Target, mannose-6-phosphate isomerase, type 2: MERGERPWGTYTVLEENKNYKIKRIEVNPGQRLSLQMHHHRSEHWIVVSGTARVTCGDRERIININESTFIPIGTNHRLENPGVIPLTIIEVQSGEYLGEDDIVRFQDDYNRAGNEEETLP

Starting minibinder, 64 residues: SNGKLTEAEKQRLRELFEEAKKQGMTQAQLLLVLLTMPEFRGIFKDAKLAPAFVKFVRELFEAQ

The two are predicted to dock like this:
Amino acid sequence: MERGERPWGTYTVLEENKNYKIKRIEVNPGQRLSLQMHHHRSEHWIVVSGTARVTCGDRERIININESTFIPIGTNHRLENPGVIPLTIIEVQSGEYLGEDDIVRFQDDYNRAGNEEETLP
Amino acid sequence: SNGKLTEAEKQRLRELFEEAKKQGMTQAQLLLVLLTMPEFRGIFKDAKLAPAFVKFVRELFEAQ
């Protein structure tokens, strides 16, 4: 089981196979992941604790506990915690290629330039 | 939490797995349904229980 710590919080890979990958992502208050896009996968995000500000394409919206959103393949997206408690989501990835190197970053608060960091959430 | 599912949680999951199998659901389909069920939200909020839960579901499918 893969787990990582990042400037914005943590992630844990809960399940991985060729057809899907499931992550538990925890985002510290006030923090956000990079604005990113994937060429070969879509994602479902389910909020299990806290509040998420979600960018998907040209839209931005707030998603609360028990709400979810779908991120289409090839669509710019970002997960942000605007609140004062930790945000926890479950991310379900689906697609024909789920490698961690399938990521294009556009805005990164932490200026991560290395290949390892560029291929991880 | 201690990162272990209770016996009641395991039994509940076995029951849901058996129903899912009768309906021909894949592991991914069942996991998506479970993620939407309020009764399991506390498990997914917990950093130790969430991995245990997903592992247990995988093991149910692998035992077939």

The site lies mostly on the target's β-strands, where nonpolar Leu14, Ile22, Ile46, Val48, Ile90 and Val92 are accompanied by aromatic Tyr20, polar Asn66 and charged Arg3, Glu15 and Arg24. The binder meets this surface with its second, third and fourth helices. All structures and outcomes here come from computation, with no experimental measurement. Each mutant is compared with the working design, the best sequence up to that point.

Ala50, in the binder's fourth helix, rests against target Leu14. Should Ala50Met be considered a downgrade from the starting design? Yes, a predicted downgrade, and alanine stays. The mutant has no reliable bound structure, so it is only an inference that methionine is too long for the space.

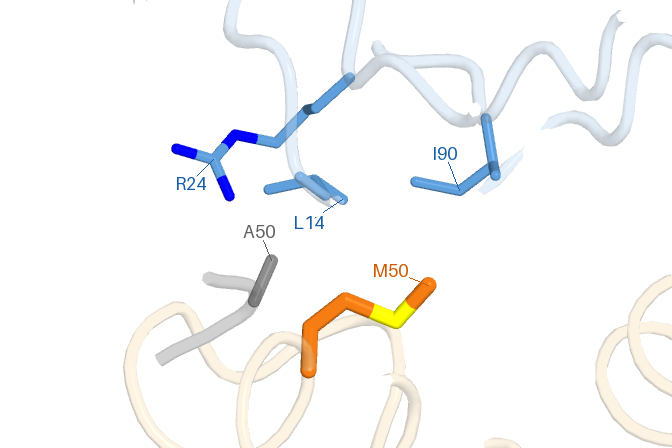
Ala50Met is shown near target Leu14, Arg24 and Ile90, with the old side chain gray, the new one orange and target residues blue. Dashes in these pictures mark polar contacts in a single prediction; the text counts only contacts that most of the models share.

Lys45, in the binder's third helix, touches target Ser49 and makes a backbone hydrogen bond to target Arg24. With Lys45Glu, is binding tightened or loosened? Loosened, by the look of the prediction, so the mutation is dropped. The mutant cannot be placed with confidence. An acid may be unwelcome here, though the original contacts do not say why.

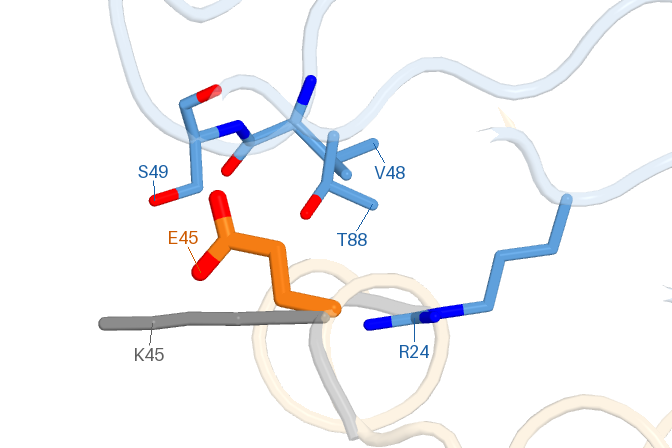
Lys45Glu is overlaid on the working design's pose beside target Arg24, Val48, Ser49 and Thr88.

Is binding lost with Ala50Ile, which swaps the binder's methyl group beside target Leu14 for a branched side chain? Yes, predicted binding declines, and alanine again stays. No dependable pose emerges. Two larger nonpolar residues of different shapes have now fared worse, which suggests that room is limited.

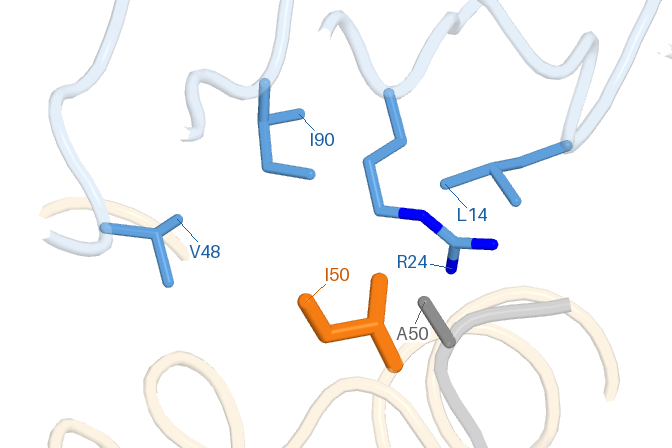
Ala50Ile appears with target Leu14, Arg24, Val48 and Ile90.

Arg41, in the binder's third helix, lies against target Val48, Ile65 and Asn66, hydrogen bonding to the last. Is Arg41Gln a step down? Yes, a computed step down, and it is not kept. Its placement is uncertain. Glutamine may give up arginine's contacts without gaining others, although that would not make arginine indispensable in every setting.

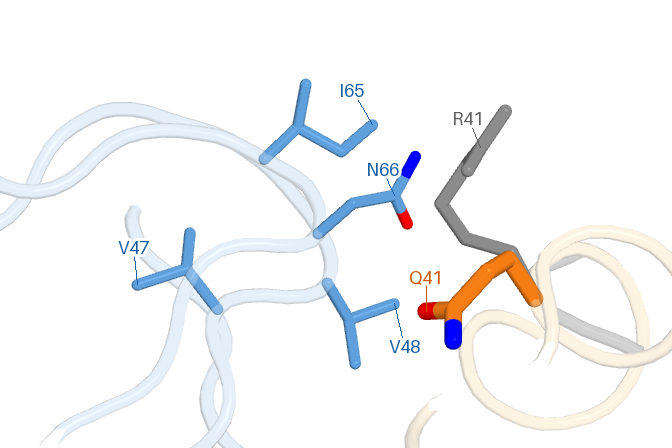
Arg41Gln is drawn beside target Val47, Val48, Ile65 and Asn66.

Leu35, in the binder's second helix, contacts target Ile90. Does Leu35Phe tighten or loosen binding? It tightens it, according to the prediction, and this mutant becomes the working design. The phenylalanine reaches target Ile22 and Val92 as well as Ile90. Its broad ring probably covers this nonpolar patch more fully than leucine can.

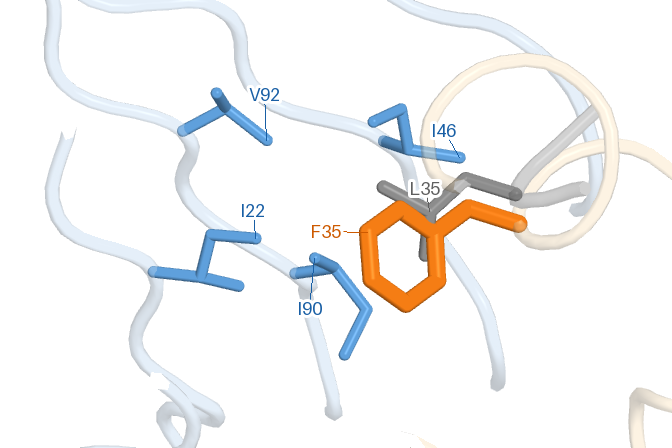
Leu35Phe is shown among target Ile22, Ile46, Ile90 and Val92.

Asp46, in a binder loop, only grazes target Arg24. Is binding lost with Asp46Leu? Yes, predicted binding declines sharply, and aspartate is retained. There is no trustworthy pose, and so faint a contact does not explain the loss. Aspartate often steadies loops by hydrogen bonding to nearby backbone, so its role may lie in the binder's own shape.

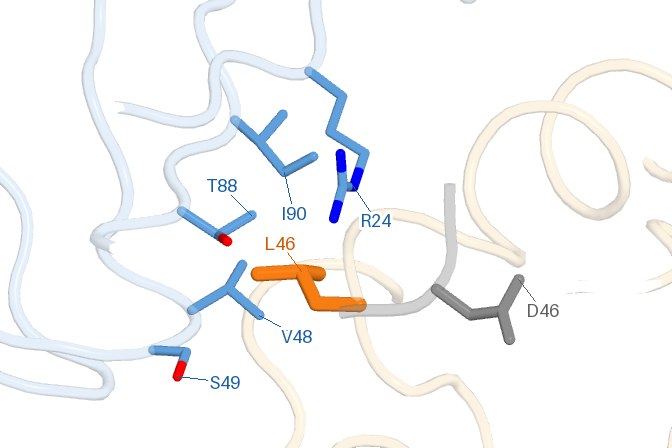
Asp46Leu is laid onto the working design's pose near target Arg24, Val48, Ser49, Thr88 and Ile90.

The binder's next loop residue, Ala47, is at the edge of contact with target Arg3 and Arg24. Should Ala47Glu count as a downgrade? No, a predicted upgrade, and it is carried forward. The glutamate lies against both arginines and forms a salt bridge with Arg3. Its added reach and negative charge seem well matched to this positive corner of the site.

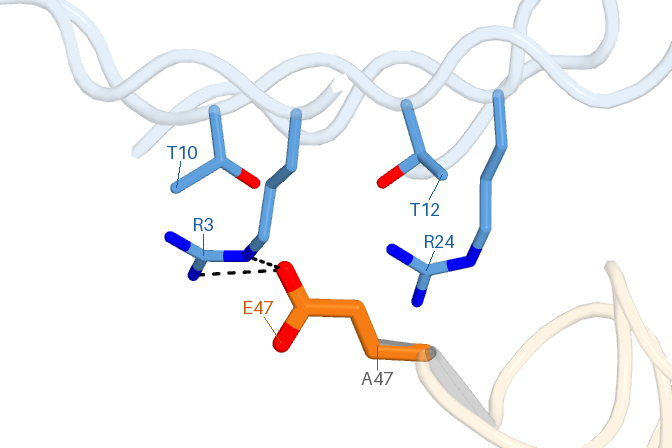
Ala47Glu appears beside target Arg3, Thr10, Thr12 and Arg24.

Gln27, in the binder's second helix, hydrogen bonds to target Glu15 and Tyr20. With Gln27Arg, is binding tightened or loosened? Tightened, in the model, and the mutation joins the working design. Arginine keeps the bond to Tyr20 and forms a salt bridge with Glu15. Binder Arg58 loses its own bridge to that glutamate, while binder Arg41 gains a hydrogen bond to the backbone of target Val48. Position 27 may be the better place from which to pair with the charge.

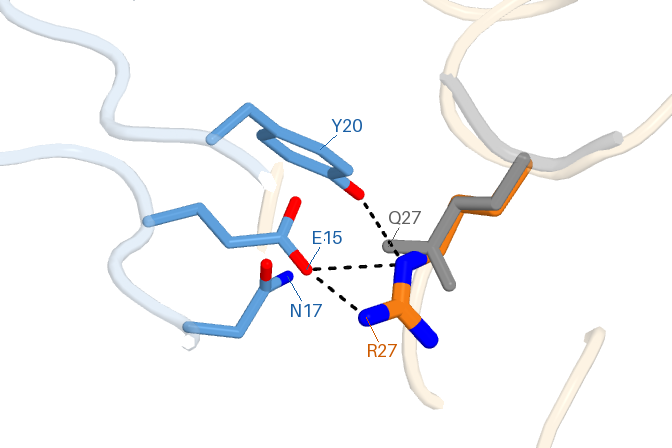
Gln27Arg is drawn with target Glu15, Asn17 and Tyr20.

Next along the binder's helix, Ala28 touches target Tyr20. Is binding lost with Ala28Leu? No, a gain is predicted, and leucine is adopted. Its partner is still Tyr20, so no new contact accounts for the result. Leucine plausibly buries more of the same aromatic ring.

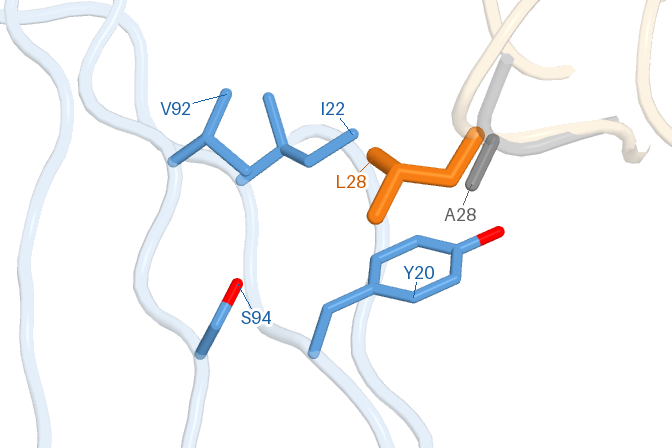
Ala28Leu is shown near target Tyr20, Ile22, Val92 and Ser94.

Leu28Phe puts a ring at that same binder position against target Tyr20. Is it a downgrade from the working design? Yes, a large predicted downgrade, so leucine stays. Phenylalanine touches target Val92 as well as Tyr20, and the contacts alone do not explain the drop. With leucine ahead of both alanine and phenylalanine, the likely preference is for moderate size and some flexibility.

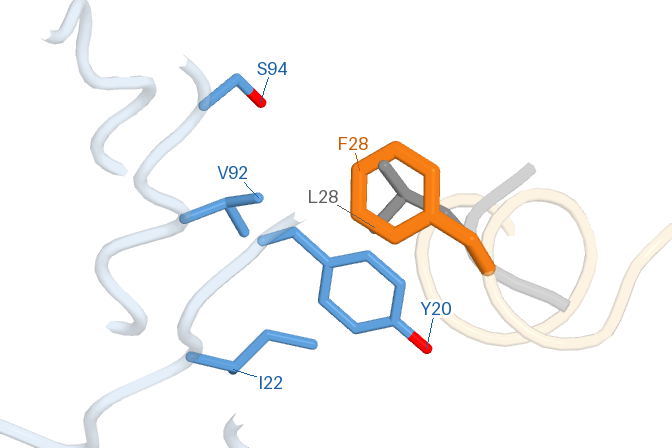
Leu28Phe appears with target Tyr20, Ile22, Val92 and Ser94.

Binder Leu32, Phe44 and Lys45 now contact target Val92, Val48 and Ser49, respectively, and the latter two binder residues make backbone hydrogen bonds to target Arg24. Does Leu32Val+Phe44His+Lys45Leu tighten or loosen binding? It is predicted to loosen it greatly, and none of the three is kept. The backbone bonds survive, His44 still meets target Val48, and Leu45 touches target Val48 and Ser49, but Val32 only brushes target Ile46 and Val92. Lost packing at position 32 is a plausible cause, as is a more polar ring at 44, but their effects cannot be separated.

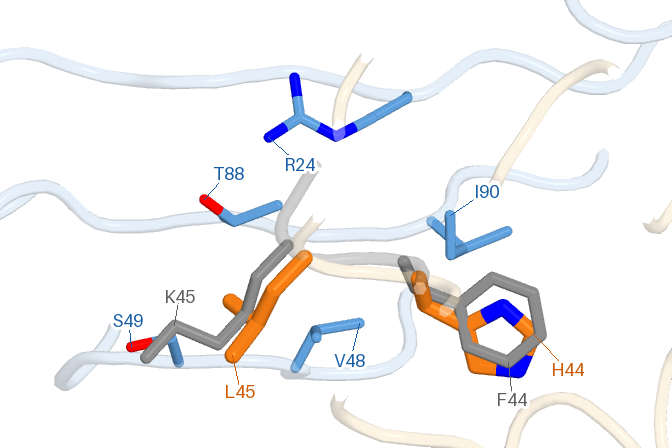
Phe44His and Lys45Leu are drawn beside target Arg24, Val48, Ser49, Thr88 and Ile90.

Is binding lost with Phe44Leu alone, which removes the binder's ring from beside target Val48? No, predicted binding is about preserved, and the working design stays as it is. Leucine keeps both that contact and the backbone hydrogen bond to target Arg24. An aromatic ring appears unnecessary here.

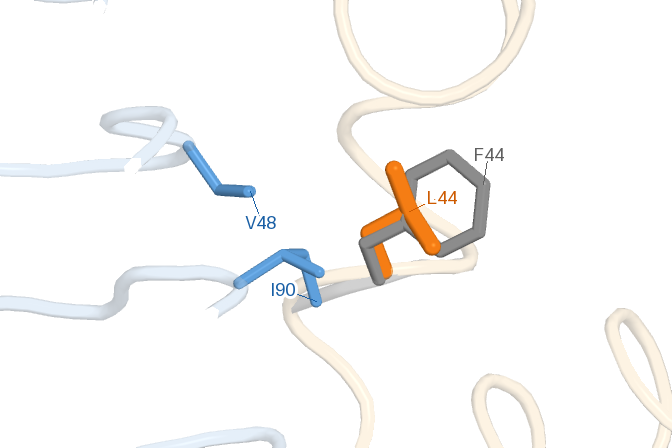
Phe44Leu is shown with target Val48 and Ile90.

Arg41Thr+Phe44Leu+Lys45Ala combines that swap with two shorter side chains in the binder's third helix, replacing the arginine that meets target Val48, Ile65 and Asn66 and the lysine that meets target Ser49. Should this be considered a downgrade? No, a predicted upgrade, and all three mutations are carried forward. Thr41 hardly reaches the target and Ala45 leaves target Ser49, but both backbone bonds to target Arg24 persist. Leu44 adds target Ile90, while binder Thr36 and Pro38 gain contact with target Ile46 and Asn66, respectively. Smaller side chains may let the binder settle closer. Since Phe44Leu alone is neutral, the gain seems to need at least one of its companions.

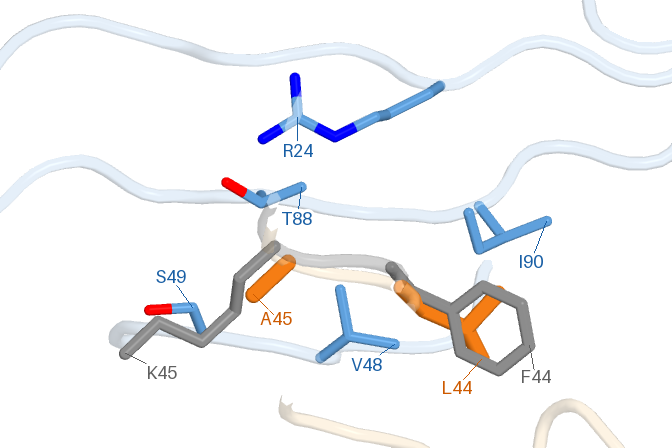
Phe44Leu and Lys45Ala appear near target Arg24, Val48, Ser49, Thr88 and Ile90.

Thr36, in the binder's second helix, now sits against target Ile46. With Thr36Tyr, is binding tightened or loosened? Loosened, the computation suggests, and threonine remains. Tyrosine keeps the Ile46 contact and hydrogen bonds to target Ser68, but binder Pro38 parts from target Asn66. The larger residue may prop the neighboring surfaces apart, at a cost the new bond does not repay.

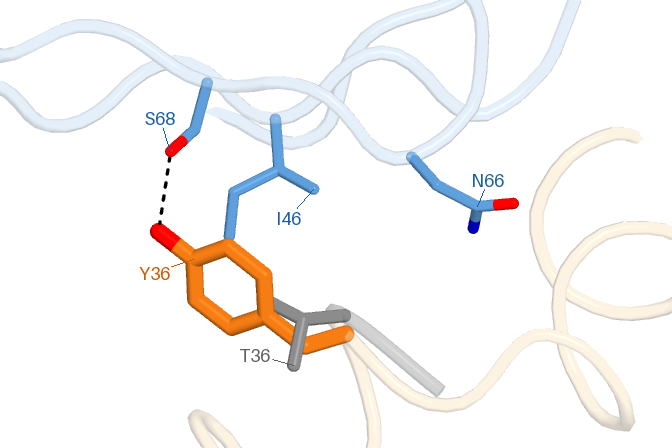
Thr36Tyr is drawn with target Ile46, Asn66 and Ser68.

Val54, in the binder's fourth helix, leans on target Leu14 and Glu15. Is binding lost with Val54Lys? Yes, predicted binding falls steeply, and valine is kept. No bound arrangement is convincing. Lysine could in principle pair with Glu15, but putting a long, charged side chain against Leu14 probably costs more than such a pair would return.

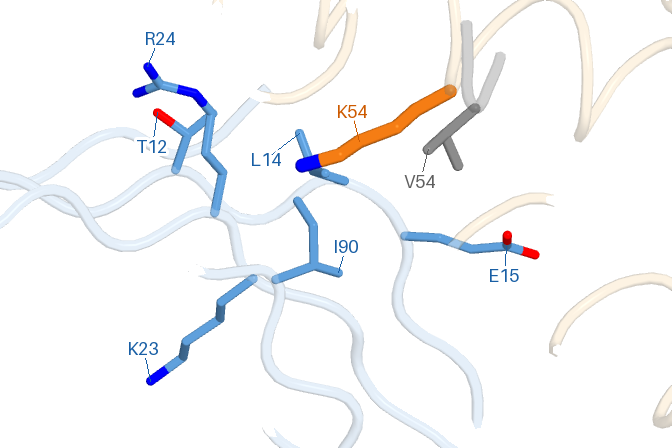
Val54Lys is superimposed on the working design's pose, with target residues including Leu14, Glu15 and Arg24.

Binder Thr41 skims target Val48, Ile65 and Asn66, binder Leu44 contacts target Val48 and Ile90, and binder Ala50 rests on target Leu14. Is Thr41Tyr+Leu44Phe+Ala50Val a downgrade? Yes, a severe one by prediction, and it is set aside. Tyr41 engages all three of its target neighbors and hydrogen bonds to Asn66, while Val50 adds target Arg24. However, Phe44 loses target Ile90, binder Phe35 loses target Ile46 and Val92, and binder Thr36 also loses Ile46. The combined bulk may lift the second helix off the nonpolar patch, though no single mutation can be blamed.

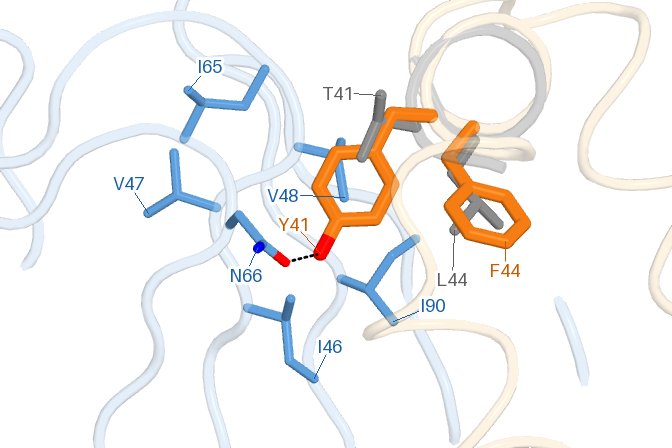
Leu44Phe and Thr41Tyr are shown among target Ile46, Val48, Ile65, Asn66 and Ile90.

Leu31, in the binder's second helix, now makes only glancing contact with target Glu15 and Ile22. Does Leu31Glu tighten or loosen binding? It loosens predicted binding drastically, so leucine stays. The mutant has no well-defined pose. A carboxylate here might be repelled by Glu15 and poorly hydrated beside Ile22, or leucine might be supporting the binder's own fold.

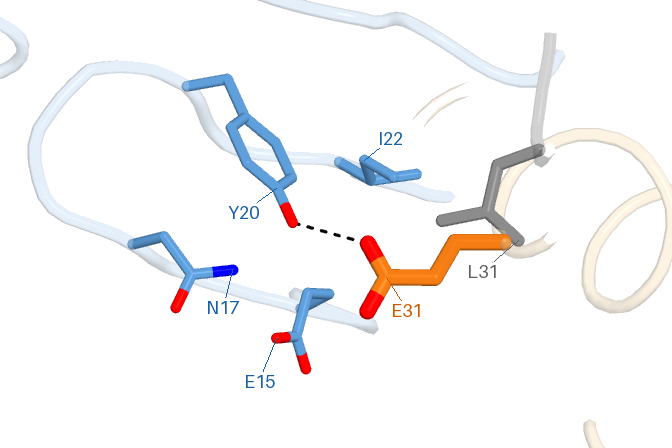
Leu31Glu appears beside target Glu15, Asn17, Tyr20 and Ile22.

The best design overall carries Gln27Arg+Ala28Leu+Leu35Phe+Arg41Thr+Phe44Leu+Lys45Ala+Ala47Glu. It ranks far above the start, and its interface is predicted with confidence.

Final sequence: SNGKLTEAEKQRLRELFEEAKKQGMTRLQLLLVLFTMPEFTGILADEKLAPAFVKFVRELFEAQ

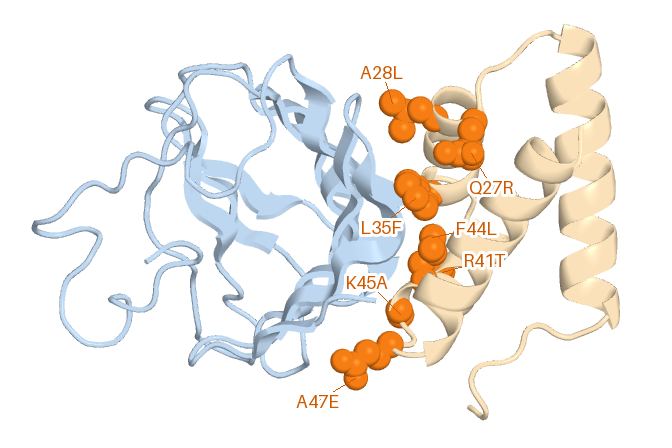
The whole final complex is shown with the target pale blue, the binder pale orange and the side chains that differ from the start as orange spheres.

For this target, the predictions favor a nonpolar center flanked by complementary charges. On the binder's second helix, that means an aromatic Phe35 over target Ile22, Ile46, Ile90 and Val92, a medium-sized Leu28 on target Tyr20, and a compact Thr36 on target Ile46. Binder Leu32 also covers target Val92, though it is never varied alone. At the edges, they favor a positive Arg27 facing target Glu15 and a negative Glu47 facing target Arg3 and Arg24.

Binder positions 44 and 45 hold target Arg24 through backbone hydrogen bonds. Either leucine or phenylalanine serves at 44, and the best combination pairs leucine with small residues at 41 and 45. On the fourth helix, a small Ala50 and a nonpolar Val54 join Pro51 against target Leu14.

The predictions disfavor extra bulk at binder positions 36 and 50, phenylalanine at 28, glutamate at 31 or 45, lysine at 54, a lone change to glutamine at 41, and leucine in place of the loop's Asp46. Larger side chains appear to help only where the rest of the interface can stay seated around them.